# Design review: a nanobody against a bacterial DUF5655 domain-containing protein

Target, a bacterial DUF5655 domain-containing protein: MIEDYLDGEIQELVVCHIISSFEVVKRECGEDDGYLRIKCMVSNGDILEFAEYIRIIKNMVHLETYSFHWQVATGKLLRRWDNVKHHKNVATYPYHLHLSDDEVIDSEPMNLKKVLAEIGKVLQIQKSEEKR

Starting nanobody (VHH), numbered sequentially along the chain: QVQLQESGGGLVQAGGSLRLSCTTSGRTSNILKLSWFRQAPGEEREFVGAILASTGSTDYADSVKGRFTISRDNAKNTFYLQMNSLKTEDTAVYYCAAFGLVDSTTLNAKTYWGQGTQVTVSS

All structures and outcomes here are computed predictions, with no experimental confirmation.

## Variant 1: L32E

L32, in the binder's CDR1, rests against target V14. Compared with the parent sequence, here the starting nanobody, L32E produces much looser predicted binding. The variant cannot be placed on the target with confidence, probably because a carboxylate is costly to shield from water beside a nonpolar valine. L32 stays.

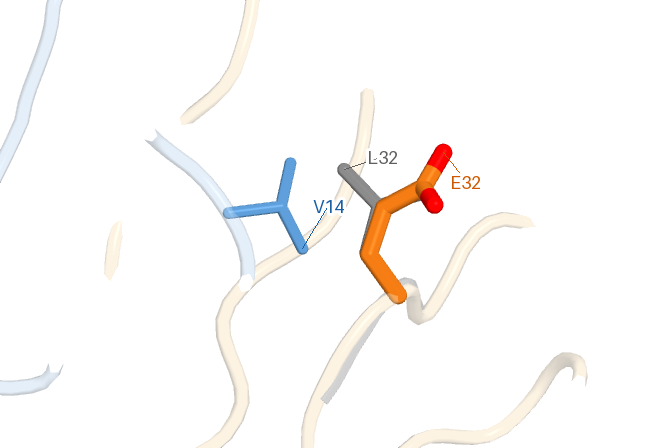
L32E overlaid on the parent's pose near target V14, with the old side chain in gray, the new one in orange and target residues in blue. The close-ups each come from a single predicted structure, whose polar contacts are dashed; the text follows the consensus of the predictions, so the two can differ.

## Variant 2: A50L

A50, in the binder's CDR2, only grazes target H17. The A50L variant is set against the parent sequence, and its predicted binding is far inferior. No reliable binding geometry emerges. Leucine may crowd the space where binder K33, F47 and D59 gather around the histidine. A50 stays.

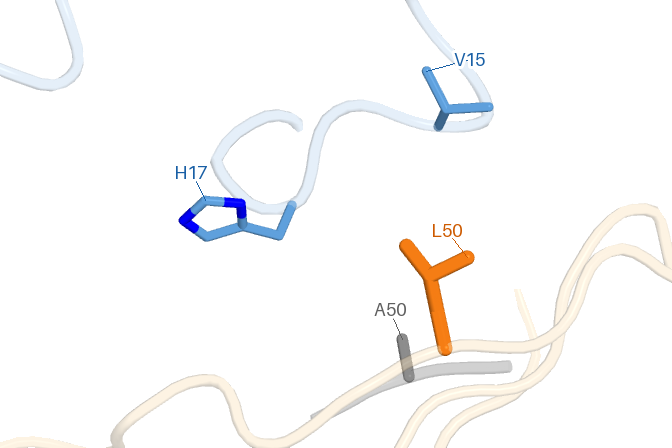
A50L beside target V15 and H17.

## Variant 3: T111N

T111, in the binder's CDR3, pairs backbone to backbone with target S20 and makes a further hydrogen bond to that residue's main chain. Following T111N, predicted binding is enhanced, and the change enters the parent sequence.

N111 keeps only the backbone pairing. Elsewhere, binder K110 comes to lie against target S21, while binder D59 loses its close packing with target H17. Removing threonine's β-branch may let the loop settle more easily along the target strand, though the contacts alone do not establish the cause.

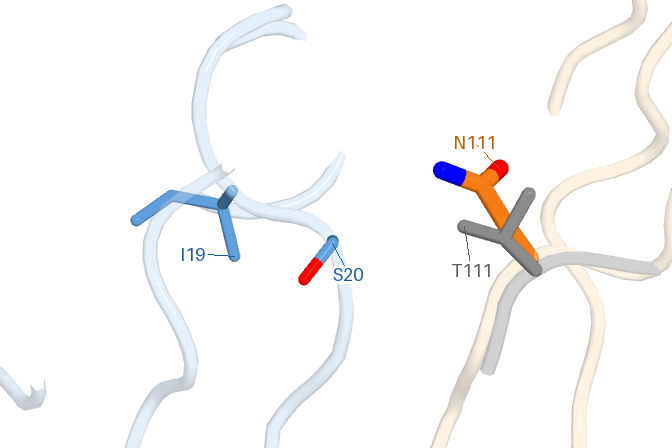
T111N beside target I19 and S20.

## Variant 4: A109F

A109, in the binder's CDR3, sits against target F22, and their backbones share a hydrogen bond. Compared with the parent sequence, A109F produces much looser modelled binding. The complex is too uncertain to assign contacts. Aromatic rings often pack well together, but the backbone pairing probably holds this position too close to the target to fit a ring comfortably. A109 stays.

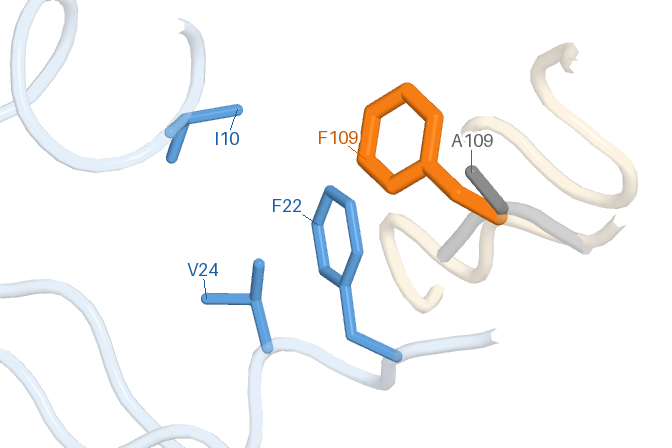
A109F among target I10, F22 and V24.

## Variant 5: A109Y

This change puts tyrosine at binder A109, the backbone partner and packing neighbor of target F22. Set against the parent sequence, the A109Y variant is predicted to be far inferior. It has no dependable placement on the target. The hydroxyl adds hydrogen-bonding capacity but presumably does nothing to relieve the bulk of the ring, and the change is dropped.

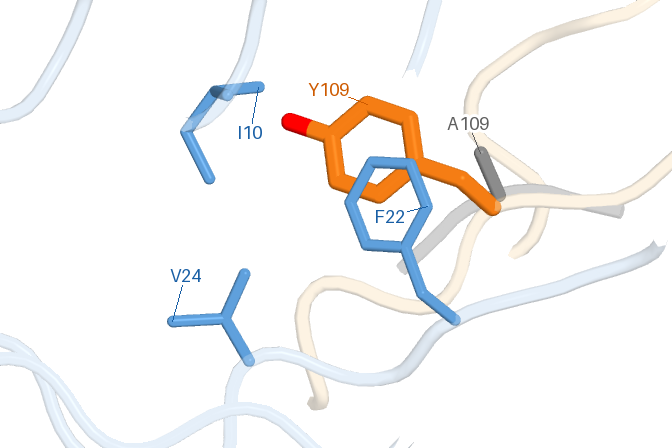
A109Y among target I10, F22 and V24.

## Variant 6: A109W

Here an indole-bearing side chain replaces the methyl group of binder A109, next to target F22. Following A109W, computed binding is greatly reduced from that of the parent sequence. The position of the nanobody is again uncertain. The shared result of phenylalanine, tyrosine and tryptophan suggests a size limit, although aromatic residues alone cannot separate size from shape. A109 stays.

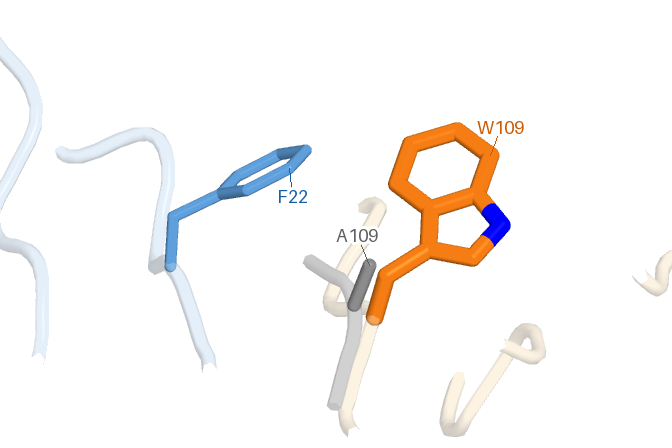
A109W overlaid on the parent's pose near target F22.

## Variant 7: K33Y

K33, in the binder's CDR1, hydrogen-bonds to the backbone of target V14 and to target H17, which it also leans against. Compared with the parent sequence, K33Y produces much looser predicted binding. No trustworthy complex results. Lysine's flexible chain ends in an amine that can serve several acceptors at once, an arrangement that a rigid phenol is unlikely to reproduce. K33 stays.

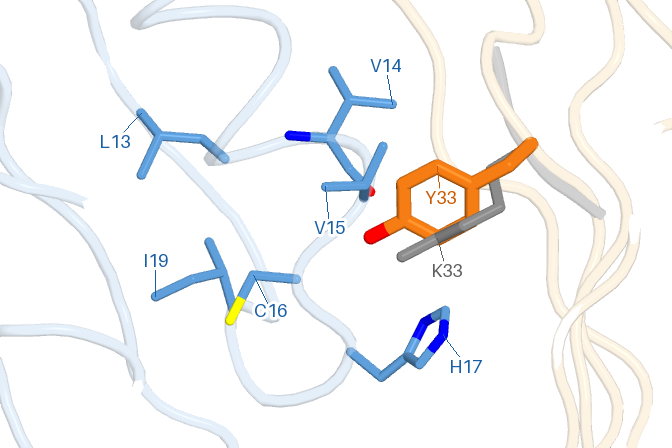
K33Y overlaid on the parent's pose near target L13, V14, V15, C16, H17 and I19.

## Variant 8: N111Q

N111, in the binder's CDR3, meets target S20 through a hydrogen bond between their backbones. The N111Q variant is set against the parent sequence, and its predicted binding is superior, so Q111 is carried forward.

Glutamine preserves the hydrogen bond and also packs against S20. Its extra methylene plausibly gives the reach to lie along the target surface while the amide remains accessible to water. Like asparagine, it has no β-branch.

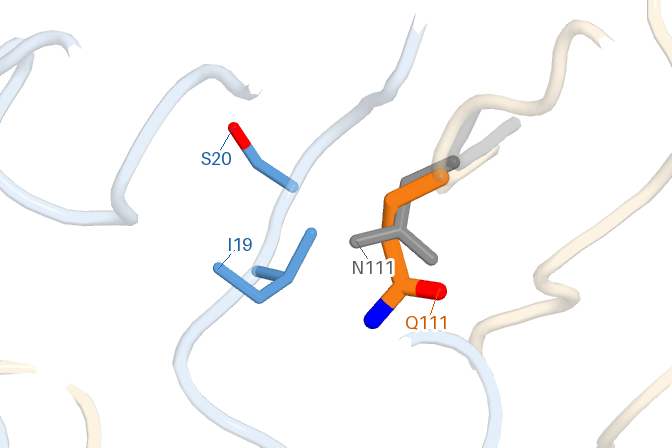
N111Q beside target I19 and S20.

## Variant 9: N108K

N108, in the binder's CDR3, lies against target E23 and hydrogen-bonds to the main chain of target V24. Following N108K, modelled binding is enhanced, and K108 joins the parent sequence.

Lysine keeps the contact with E23 and gives up the bond to V24, whose backbone now pairs with that of binder L107. Binder K110 no longer rests on target S21. The gain may come from this longer run of backbone pairing. A positive charge near E23 could also help, although no salt bridge is modelled between them.

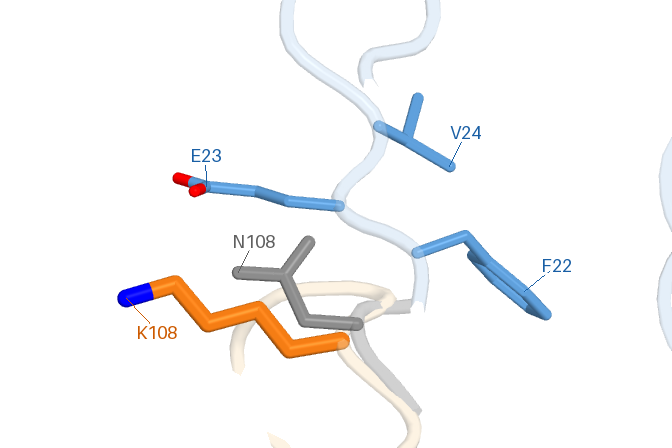
N108K beside target F22, E23 and V24.

## Variant 10: A109W

In the parent sequence that now carries K108 and Q111, binder A109 still touches target F22 and pairs with its backbone. Compared with this parent, A109W produces much looser predicted binding.

This time the tryptophan can be placed: it keeps the backbone bond and contacts target I10, F22 and V24. Those added hydrophobic contacts do not explain the loss. Fitting the indole may strain the paired loop, so a larger contact surface need not be a more favorable one. A109 stays.

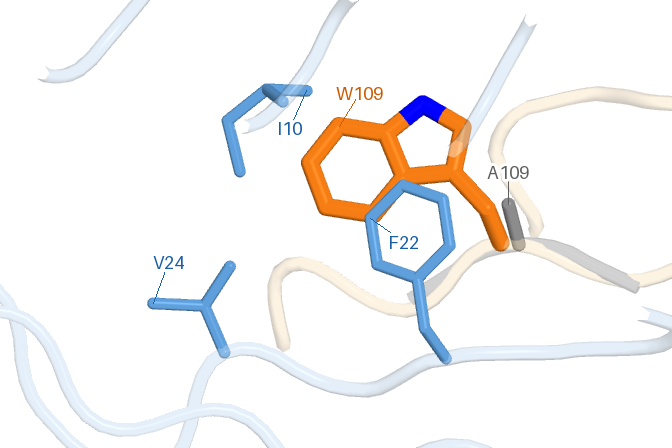
A109W among target I10, F22 and V24.

## Variant 11: A109M

Methionine brings a flexible, unbranched side chain to binder A109, opposite target F22. Set against the parent sequence, the A109M variant shows far inferior computed binding.

M109 retains both the packing and the backbone bond with F22, but binder K33 and D59 lose their hydrogen bonds to target H17. Extra bulk in CDR3 may shift the nanobody enough to disturb another part of the interface. The change is dropped.

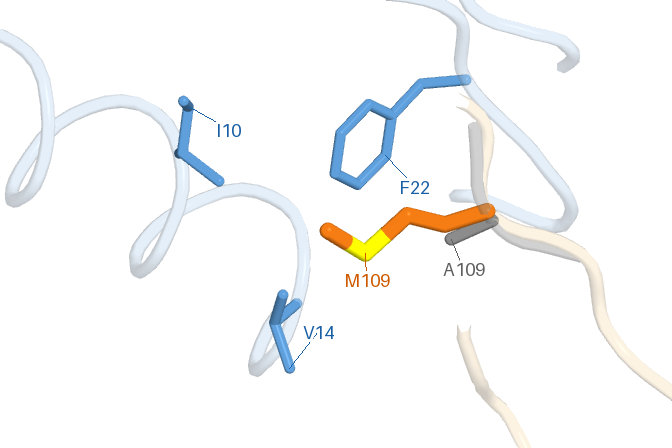
A109M among target I10, V14 and F22.

## Variant 12: A50L

Binder A50 remains in marginal contact with target H17 in the parent sequence carrying K108 and Q111. Following A50L, predicted binding is reduced.

L50 just brushes target V15, and binder framework residue E44 gains a contact with target K127. Meanwhile, the hydrogen bonds from binder K33 and D59 to H17 disappear. The penalty is milder than in variant 2, but both results fit the idea that leucine disrupts the arrangement around the histidine. A50 stays.

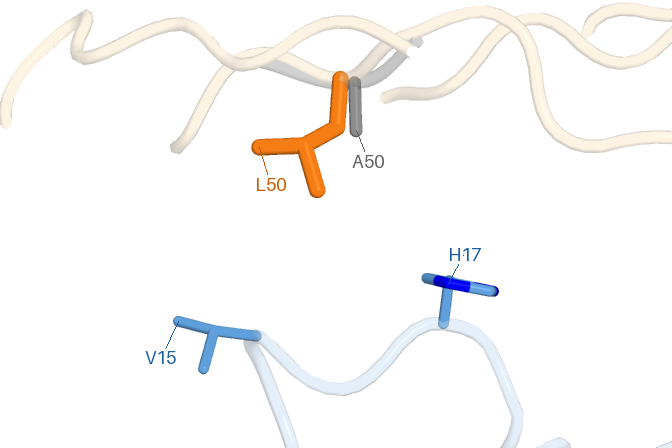
A50L beside target V15 and H17.

## Variant 13: A109Q

Glutamine offers a polar side chain where binder A109 packs and pairs with target F22. Compared with the parent sequence, A109Q produces much looser modelled binding. No convincing docked arrangement is found. Since aromatic, flexible nonpolar and polar replacements all fare badly, size is the likeliest common cause. A109 stays.

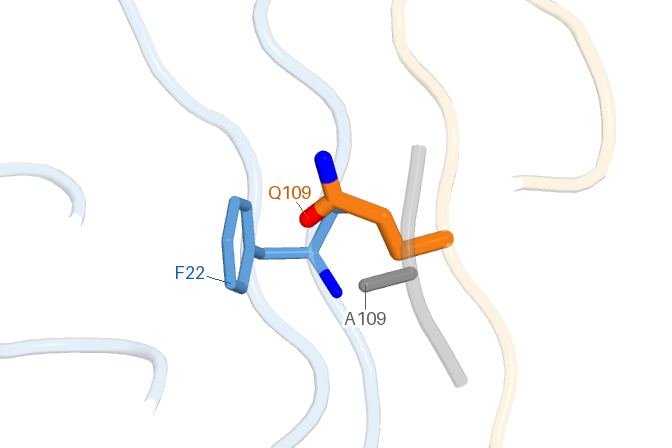
A109Q beside target F22.

## Variant 14: D59T

D59, in the binder's CDR2, forms a hydrogen bond with target H17. The D59T variant is set against the parent sequence, and its predicted binding is far inferior. Its contacts cannot be read reliably. Threonine is neutral and has a shorter polar reach, so it probably cannot replace the carboxylate as a partner for histidine. D59 stays.

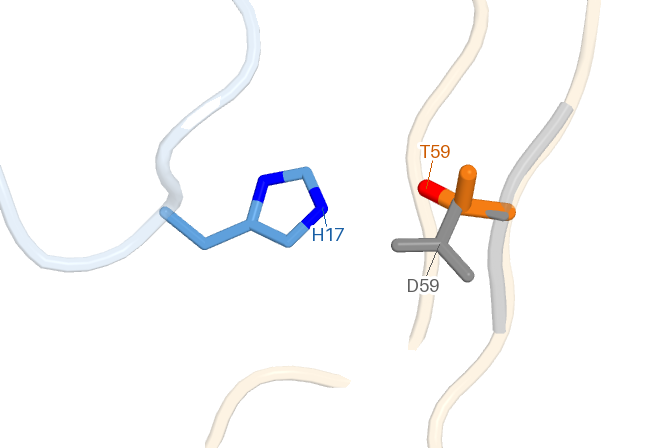
D59T overlaid on the parent's pose near target H17.

## Variant 15: F99Y

F99, in the binder's CDR3, nestles among target V14, S20, S21 and F22. Following F99Y, computed binding is greatly reduced from that of the parent sequence. The prediction does not settle on a credible complex. The ring's site between helix and strand probably lacks either the room or a hydrogen-bond partner for an added hydroxyl. F99 stays.

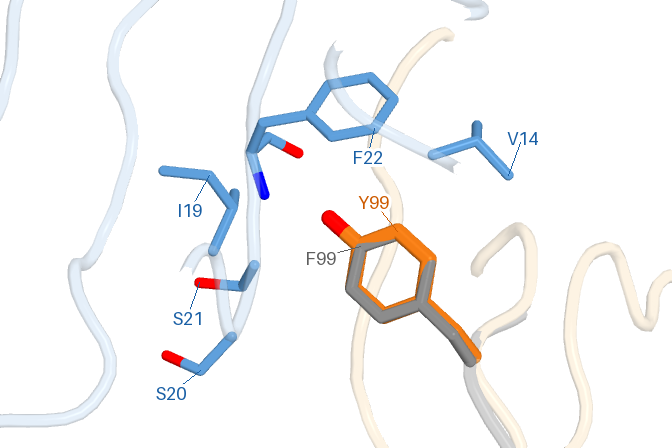
F99Y among target V14, I19, S20, S21 and F22.

## The best design

Final sequence: QVQLQESGGGLVQAGGSLRLSCTTSGRTSNILKLSWFRQAPGEEREFVGAILASTGSTDYADSVKGRFTISRDNAKNTFYLQMNSLKTEDTAVYYCAAFGLVDSTTLKAKQYWGQGTQVTVSS

The best design is variant 9, which differs from the start by N108K/T111Q. Its predicted binding is far better than that of the starting nanobody, and its interface is modelled with moderate confidence.

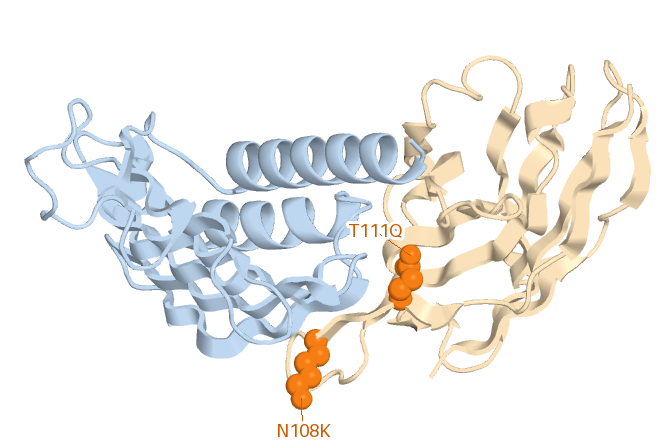
The whole final complex, with the target in pale blue, the binder in pale orange and the N108K/T111Q side chains as orange spheres.

## What this target wants from a binder

The predictions favor a CDR3 that pairs with the target strand, joining the backbones of binder L107, A109 and Q111 to target V24, F22 and S20, respectively. Lysine is preferred to asparagine at 108, beside target E23. At 111, glutamine ranks above asparagine and threonine, although its extra packing with S20 does not persist in the final model. Position 109 is best kept as alanine, since every larger residue tried is heavily penalized.

Around target H17, the predictions favor hydrogen bonds from binder K33 and D59, with a small residue at 50. K33 also reaches the backbone of target V14 and C16. Against the V14 side chain, they favor the nonpolar binder residues L32 and F99.

Other modelled contacts are untested: binder F47 on target H17, binder L52 on target V15, a salt bridge from binder E43 to target K131, and a possible repulsion between binder E44 and target E130.

The predictions argue against added bulk at binder positions 50 and 109, a negative charge at 32, a hydroxyl on the ring at 99, and changes that deprive target H17 of its hydrogen-bond partners.